# Reading a nanobody interface with ferredoxin

The target is a ferredoxin from Clostridia, or possibly one domain of it: MKTLRVKAELCDGCGICELVCSKVNFKKEDREKSAIRISEKTEGYDINVCNQCGECVEVCPTMALHKSKLGVIMIDKDKCVGCFACIGFCPTLSMRMHKDYLEPFKCIACGKCAKECPTEALYIEKL

The starting nanobody is: QVQLQESGGGLVQAGGSLRLSCAASERTVSDYDWGWFRQGPGKEREFAAAIYRSYNPTYYADSVKGRFTISRDNDKNTVYLQMNSLKPDDTAVYYCAAIKYRKGYRITRAEDYDYWGQGTQVTVSS

The predicted pose of the binder on its target:
């Protein structure tokens, strides 16, 4: 099982992870195209990213969502009709949309953001 | 192995502006994270501003946020600190500093910086 994990107490809010994610997955440095999101709290930062729970698989009417052998939830673009039910039912609110794309997007646990994080607030867990 | 030289300090009236420069000895500006620290009279050295090498995110101490802007010019191999709306409390020796290859560091922690300039004096009068 492969999942991106977070240690929010180590985060300094630099936002490199958002730019890495958008650049790698959409070829554009655009925080609105990032699956991982950083927000400021009163003290520290919140790191919002998919934990691969799979609740979205159960609500997809076209069965466009499935769990890979590594436990990563994947979106089949050929089956997705853009209804966005998976966004509304996401327990962590980490399924994303952008006006440029029909299908939603989420973290696929690629690990690029973790490799670039200066404070090591992000890591890939494999079990 | 990199040598850093600050310039642009001087005397300025409160409310004024000043731009500090940090020249690196080699074409290394894009390979490092950069920080500015300052030490006022009778005070400990404190963090002011930093810029990360990846995607240029910036970080500022609360005392300078909104007034100071860190930037870098890779072609000129130089890091800048634009200081606006200066106050007498901004009077200090300003140091530029750099980090190269560390993981698990904090951009605000002086102990994590590998290279330091010699400093430039900024004095803000009433």
């Amino acid at each position: 099982m492969k999942t991106l994990r977070v240690k929010a107490e180590l985060c300094d809010g630099c936002g490199i992870c958002e730019l890495v994610c958008s650049k790698v997955n959409f070829k554009k440095e655009d925080r609105e195209k990032s699956a991982i999101r950083i927000s400021e709290k009163t003290e520290g930062y919140d790191i919002n990213v998919c934990n691969q729970c799979g609740e979205c698989v159960e609500v997809c009417p076209t069965m466009a969502l499935h769990k890979s052998k590594l436990g990563v939830i994947m979106i089949d673009k050929d089956k997705c009709v853009g209804c966005f039910a998976c966004i509304g039912f996401c327990p962590t609110l980490s399924m994303r949309m952008h006006k440029d794309y029909l299908e939603p997007f989420k973290c696929i646990a690629c690990g690029k953001c973790a490799k670039e994080c200066p404070t090591e607030a992000l890591y890939i867990e494999k079990l | 192995q990199v040598q850093l030289q600050e310039s642009g300090g001087g005397l300025v009236q409160a409310g004024g502006s000043l731009r500090l420069s940090c020249a690196a000895s080699e074409r290394t500006v894009s390979d490092y994270d950069w920080g500015w620290f300052r030490q006022g009279p009778g005070k400990e050295r404190e963090f002011a501003a930093a810029i990360y090498r990846s995607y240029n995110p910036t970080y500022y101490a609360d005392s300078v946020k909104g007034r100071f802007t860190i930037s870098r010019d890779n072609d000129k191999n130089t890091v800048y600190l634009q200081m606006n709306s200066l106050k007498p409390d901004d009077t200090a020796v300003y140091y530029c500093a750099a980090i190269k290859y560390r993981k698990g560091y904090r951009i605000t922690r002086a102990e994590d910086y590998d290279y330091w300039g010699q400093g430039t004096q900024v004095t803000v009068s009433s």

Residues are numbered sequentially along each chain, not by an antibody scheme, and all mutations are in the binder. Every structure and outcome here is computed, with no experimental test.

The binder's CDR2 loop covers a largely hydrophobic patch: its Y52, S54, Y55 and P57 all touch target I16, with target C14, L19 and V20 nearby. CDR3 meets the target stretch from A114 to E120, mainly through hydrogen bonds to the backbone. This nanobody is the first working design.

## 1. Y55S and Y105S

Replacing both tyrosines with serine has a strongly negative predicted effect. Y55 lay against target I16, L19, V20 and E29, and Y105 against target P118. The variant has no reliable placement, plausibly because serine covers so little surface.

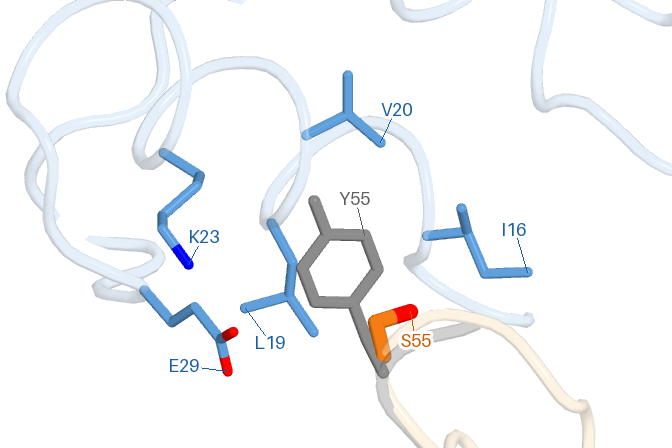
Y55S is overlaid on the earlier pose, with the old side chain gray, the new one orange, and target I16, L19, V20, K23 and E29 blue. Only one of the repeated predictions is pictured each time, with dashes for its possible hydrogen bonds; the text goes by what most predictions agree on, which may be fewer bonds.

## 2. Y52S, P57R and Y105N

For these three mutations, the prediction is strongly negative. Y52 hydrogen-bonded to target D12 and touched target C14, I16 and P118. Polar replacements for all three rings probably suit the nonpolar surface poorly, and no convincing complex emerges.

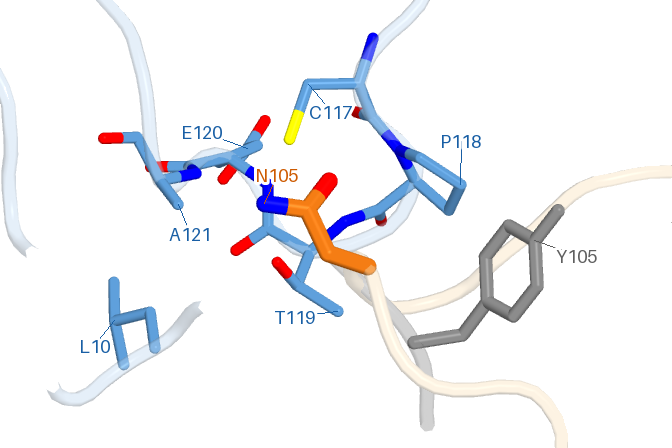
Y105N is overlaid on the earlier pose near target P118, T119 and E120.

## 3. Y55R

Y55R alone has a large negative predicted effect. Arginine could in principle pair with target E29, but the binder's position becomes uncertain. The neighboring target I16, L19 and V20 may favor an aromatic ring over a flexible, charged chain.

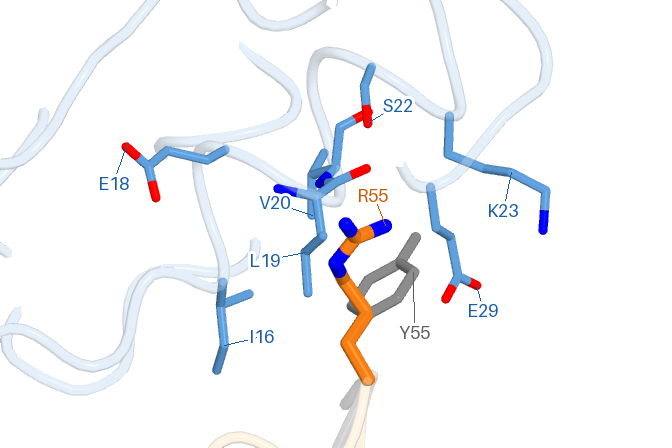
Y55R is overlaid on the earlier pose beside target I16, L19, V20 and E29.

## 4. Y52F

Y52F removes only a hydroxyl, and its predicted effect is strongly negative. Phenylalanine keeps the ring but cannot hydrogen-bond to target D12. That may matter in this design, although without a dependable model of the variant the cause stays uncertain.

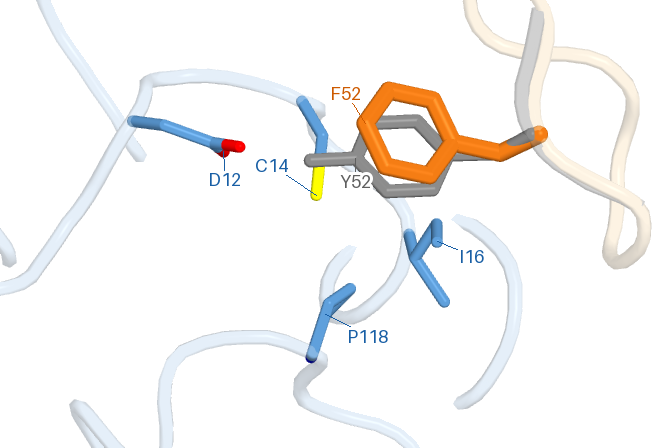
Y52F is overlaid on the earlier pose among target D12, C14, I16 and P118.

## 5. Y101R, K103Q and T108Y

Together these mutations have a positive predicted effect, and all three enter the working design. K103 hydrogen-bonded to the backbone of target A114 and K115; Q103 reaches that of A114 and C117, still resting against target E120. Y108 grazes target D12, while position 101 has no stable contact before or after. Glutamine's amide, both donor and acceptor, may suit this backbone, but its contribution is not isolated.

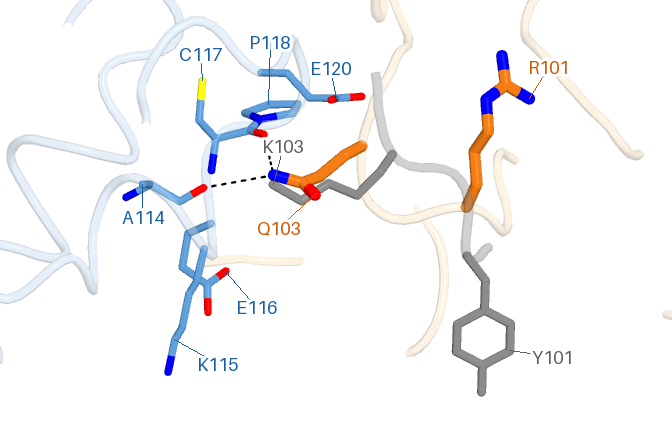
K103Q and Y101R are shown with target A114, K115, C117 and E120.

## 6. Y52I, S54L and Y55F

The predicted effect of this CDR2 trio is strongly negative. Each mutation removes a hydroxyl, including those bonding Y52 to target D12 and S54 to target E116. No clear binding mode remains, suggesting that the patch's acidic edges need polar partners.

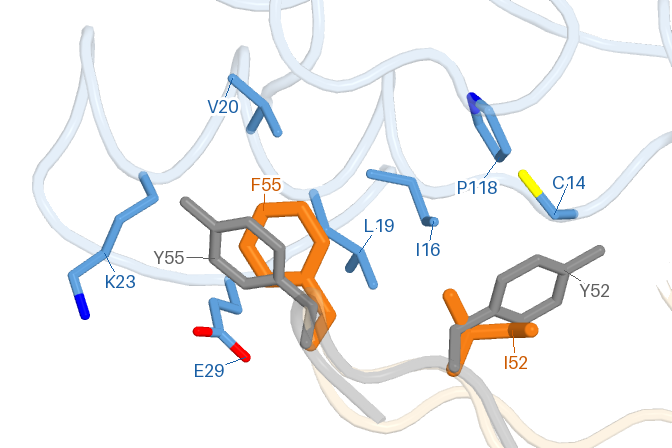
Y55F and Y52I are overlaid on the earlier pose near target C14, I16, L19 and V20.

## 7. R102P

Proline at position 102 gives a strongly negative prediction. R102 only brushed target C117 and P118, so its contacts do not explain why the variant cannot be placed reliably. Proline restricts the backbone and may alter CDR3's shape in this particular sequence.

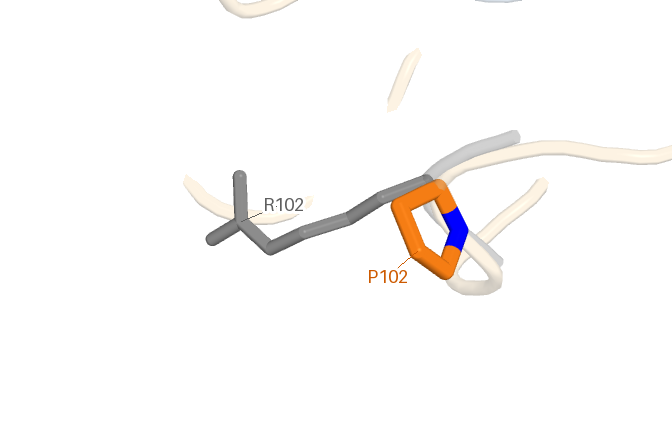
R102P is overlaid on the earlier pose, with no target residue close enough to draw.

## 8. D112N

D112N has a positive predicted effect and joins the working design. It removes a negative charge from CDR3, but neither side chain makes a lasting contact with the target, leaving the gain unexplained.

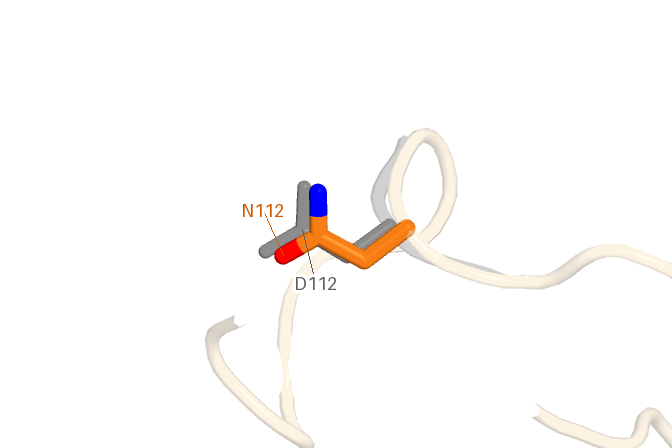
D112N is shown with no target residue close enough to draw.

## 9. Y52L and R106F

This pair is strongly negative in the prediction. In the working design, R106 hydrogen-bonds to the backbone of target L10 and lies against target L10 and T119. Phenylalanine cannot donate that bond, and leucine lacks Y52's ring and hydroxyl. Either loss could account for the poorly defined complex.

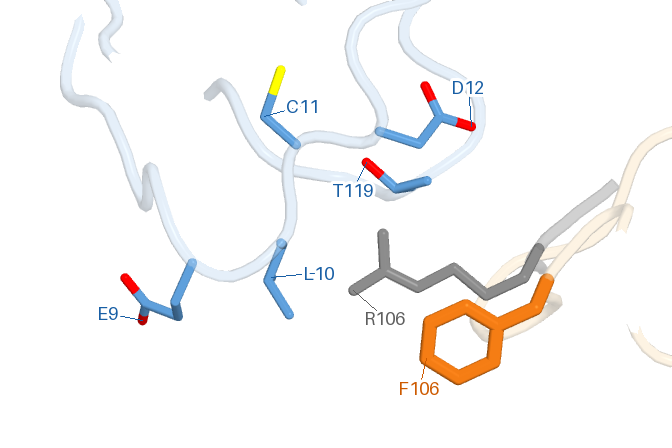
R106F is overlaid on the earlier pose near target L10, D12 and T119.

## 10. Y52H, P57F and R106K

A large negative effect is predicted for this combination, with no trustworthy pose. Histidine and lysine retain some of the original chemistry but may fall short of target D12 and L10, respectively. Phenylalanine also adds bulk beside target I16.

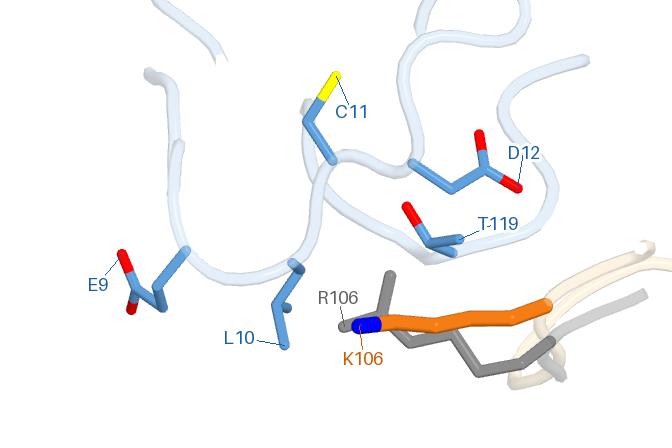
R106K is shown with target E9, L10, C11, D12 and T119.

## 11. Y52G, Y55W and R106D

Here the predicted effect is strongly negative. Glycine removes Y52's packing, tryptophan enlarges the ring beside target L19 and V20, and aspartate brings negative charge near target E9 and D12. Any of these might leave the binder without a settled position.

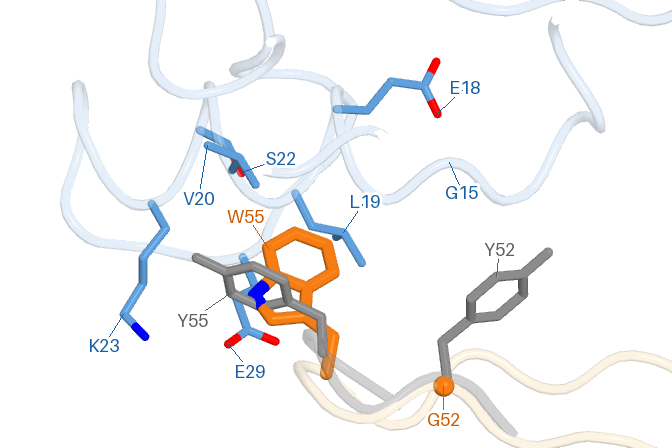
Y55W and Y52G are overlaid on the earlier pose near target L19, V20, K23 and E29.

## 12. Y59I, R102Y and Y105T

These mutations produce a strongly negative prediction. Y59 had no persistent contact and R102 only a faint one, so removing Y105's ring from target P118 is a plausible cause. The variant's own contacts cannot be read reliably.

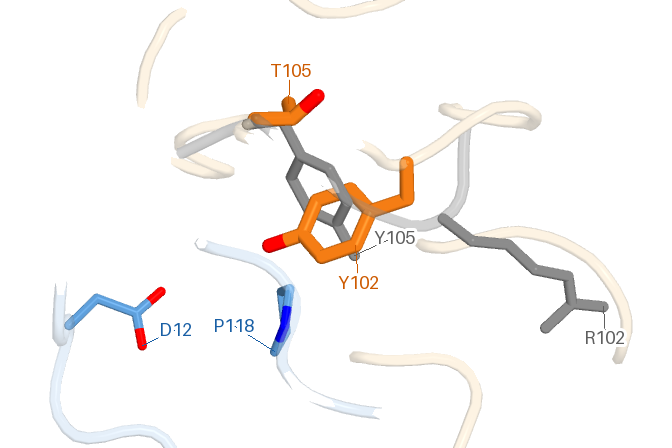
R102Y and Y105T are overlaid on the earlier pose with target D12 and P118.

## 13. P57V

On its own, P57V has a negative predicted effect. Valine touches target C14 as well as I16, and CDR3 gains contacts with target L10, P118 and T119. However, S54 stops packing against target I16, and Q103 loses its bonds to target A114 and C117. Those losses may outweigh the gains.

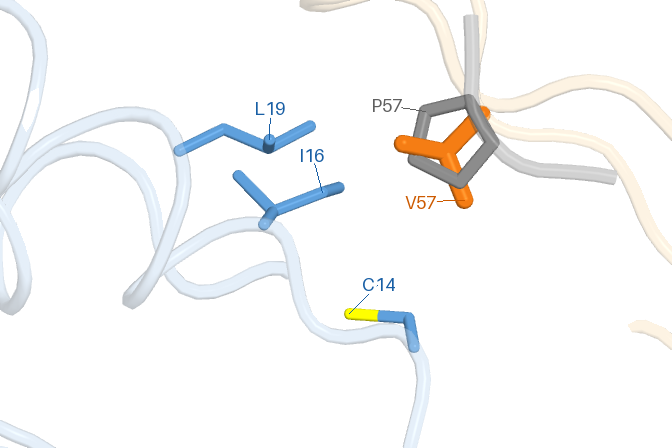
P57V is shown beside target C14, I16 and L19.

## 14. P57Y, G104N and Y105Q

The prediction for this set is strongly negative. G104 used its backbone to bond with target P118 and E120, and adding a side chain may disturb that close approach. Y105 also loses its ring, and position 57 grows beside target I16. The uncertain complex cannot separate these effects.

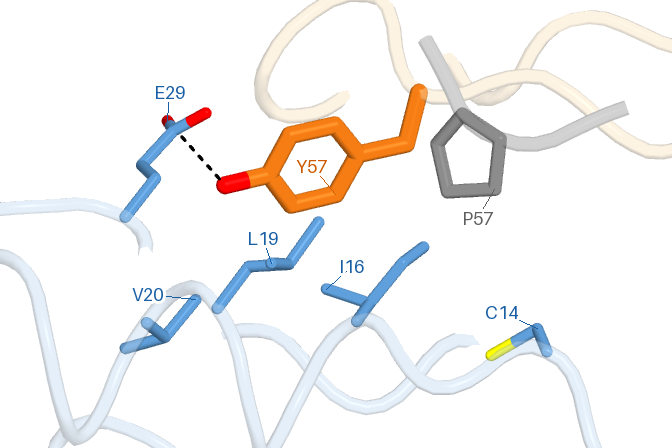
P57Y is shown with target C14, I16, L19, V20 and E29.

## 15. P57V and R102P

Combined, P57V and R102P have a positive predicted effect, and both enter the working design. V57 adds target C14 to its I16 contact, while P102 just skims target P118. Packing of S54 on target I16 and R106 on target T119 disappears, as does G104's bond to target E120.

Unlike in variant 13, Q103 keeps its backbone bonds, perhaps because proline holds CDR3 in a shape compatible with V57. Each mutation was unfavorable alone, though R102P was tried before D112N: a mutation's effect depends on its context.

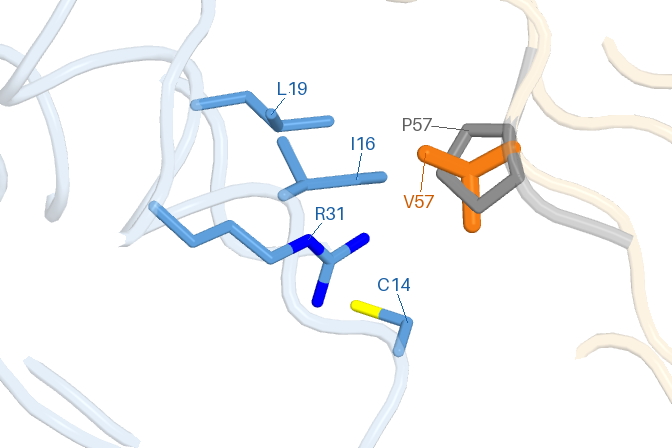
P57V is shown near target C14, I16, L19 and R31.

## 16. Y55T, Q103Y and R106V

This variant's predicted effect is strongly negative. It gives up Y55's ring on the hydrophobic patch, Q103's amide, and R106's charge, which now forms a salt bridge with target D12. These losses plausibly explain why no credible pose remains.

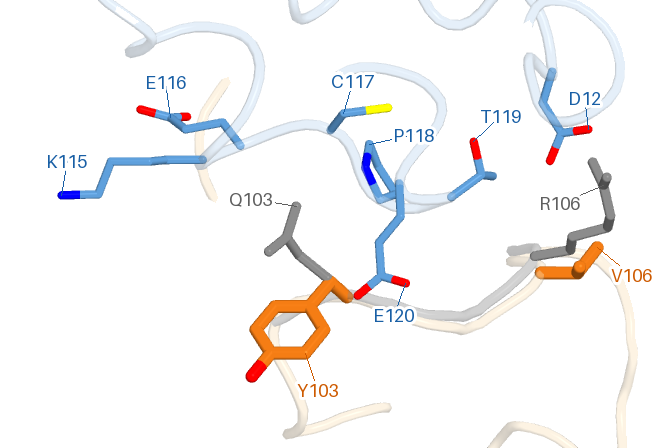
Q103Y and R106V are overlaid on the earlier pose near target D12, C117, P118 and E120.

## 17. G104S

G104S carries a large negative predicted effect. Serine bonds to the backbone of target T119 and touches target E120, replacing glycine's bond to target P118. R106 regains target T119, but Q103 loses its contacts with target A114, C117 and E120. Even a small side chain here appears to displace its neighbor.

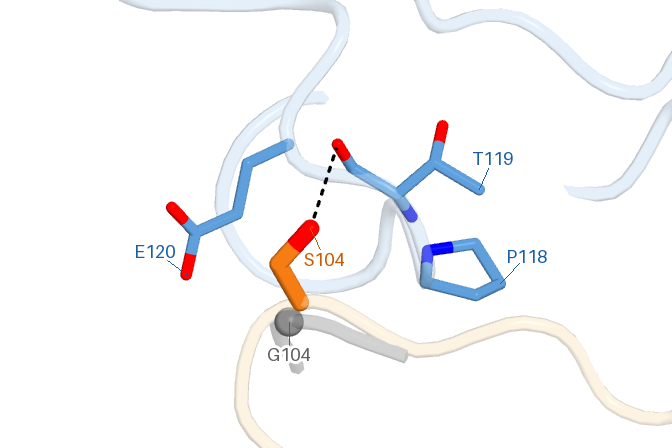
G104S is shown with target P118, T119 and E120.

## 18. Y55F, V57R and Y105F

With these three mutations, the predicted effect is strongly negative. Both rings survive without their hydroxyls, while arginine puts a long, charged chain where valine met target C14 and I16. Either kind of change might explain the unresolved placement.

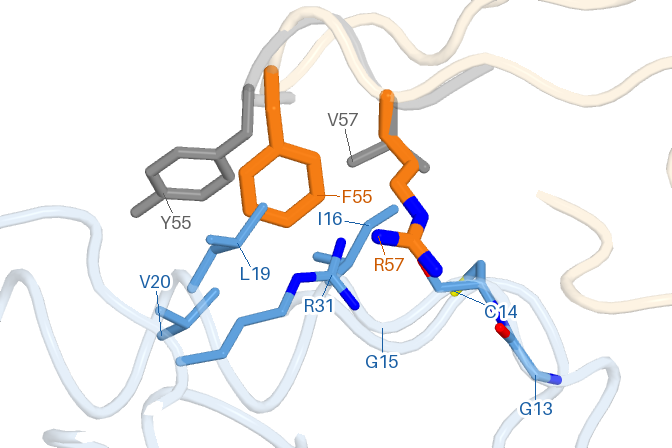
Y55F and V57R are overlaid on the earlier pose near target C14, I16, L19 and V20.

## The final design and what the target wants

The best design is variant 15, carrying P57V, Y101R, R102P, K103Q, T108Y and D112N: QVQLQESGGGLVQAGGSLRLSCAASERTVSDYDWGWFRQGPGKEREFAAAIYRSYNVTYYADSVKGRFTISRDNDKNTVYLQMNSLKPDDTAVYYCAAIKRPQGYRIYRAENYDYWGQGTQVTVSS

Relative to the start, the predicted effect is strongly positive, and the interface is modelled with confidence.

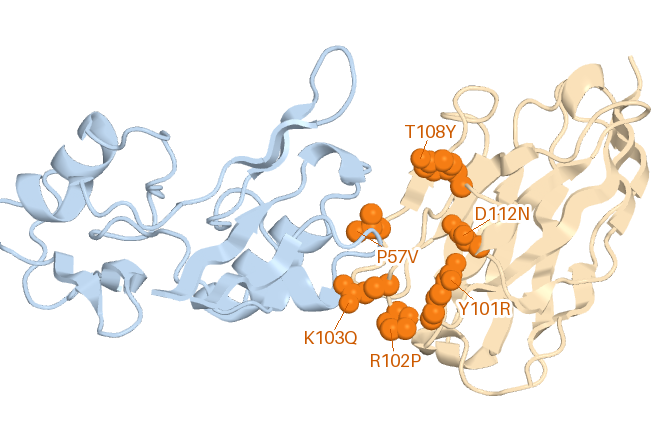
The final complex shows the target in pale blue and the binder in pale orange, with side chains that differ from the start as orange spheres.

In CDR2, the predictions favor tyrosine at 52 against target C14, I16 and P118, and at 55 against target I16, L19, V20 and E29. Every variant replacing either fares much worse. That includes Y52F, although Y52's bond to target D12 is absent from the final model. S54 supplies a small polar partner for target E116, and valine at 57 is favored when paired with P102.

In CDR3, the predictions favor glutamine at 103 for the backbone of target A114 and C117, then glycine at 104 and tyrosine at 105 against target P118. Arginine at 106 bonds to the backbone of target L10 and, with Y108, engages target D12. Positions 54, 103, 105, 106 and 108 were never changed alone, so their requirements are less certain.

The predictions argue against shrinking the interface tyrosines, putting charge or extra bulk on the hydrophobic patch, removing the polar partners at its edges, or adding a side chain at 104.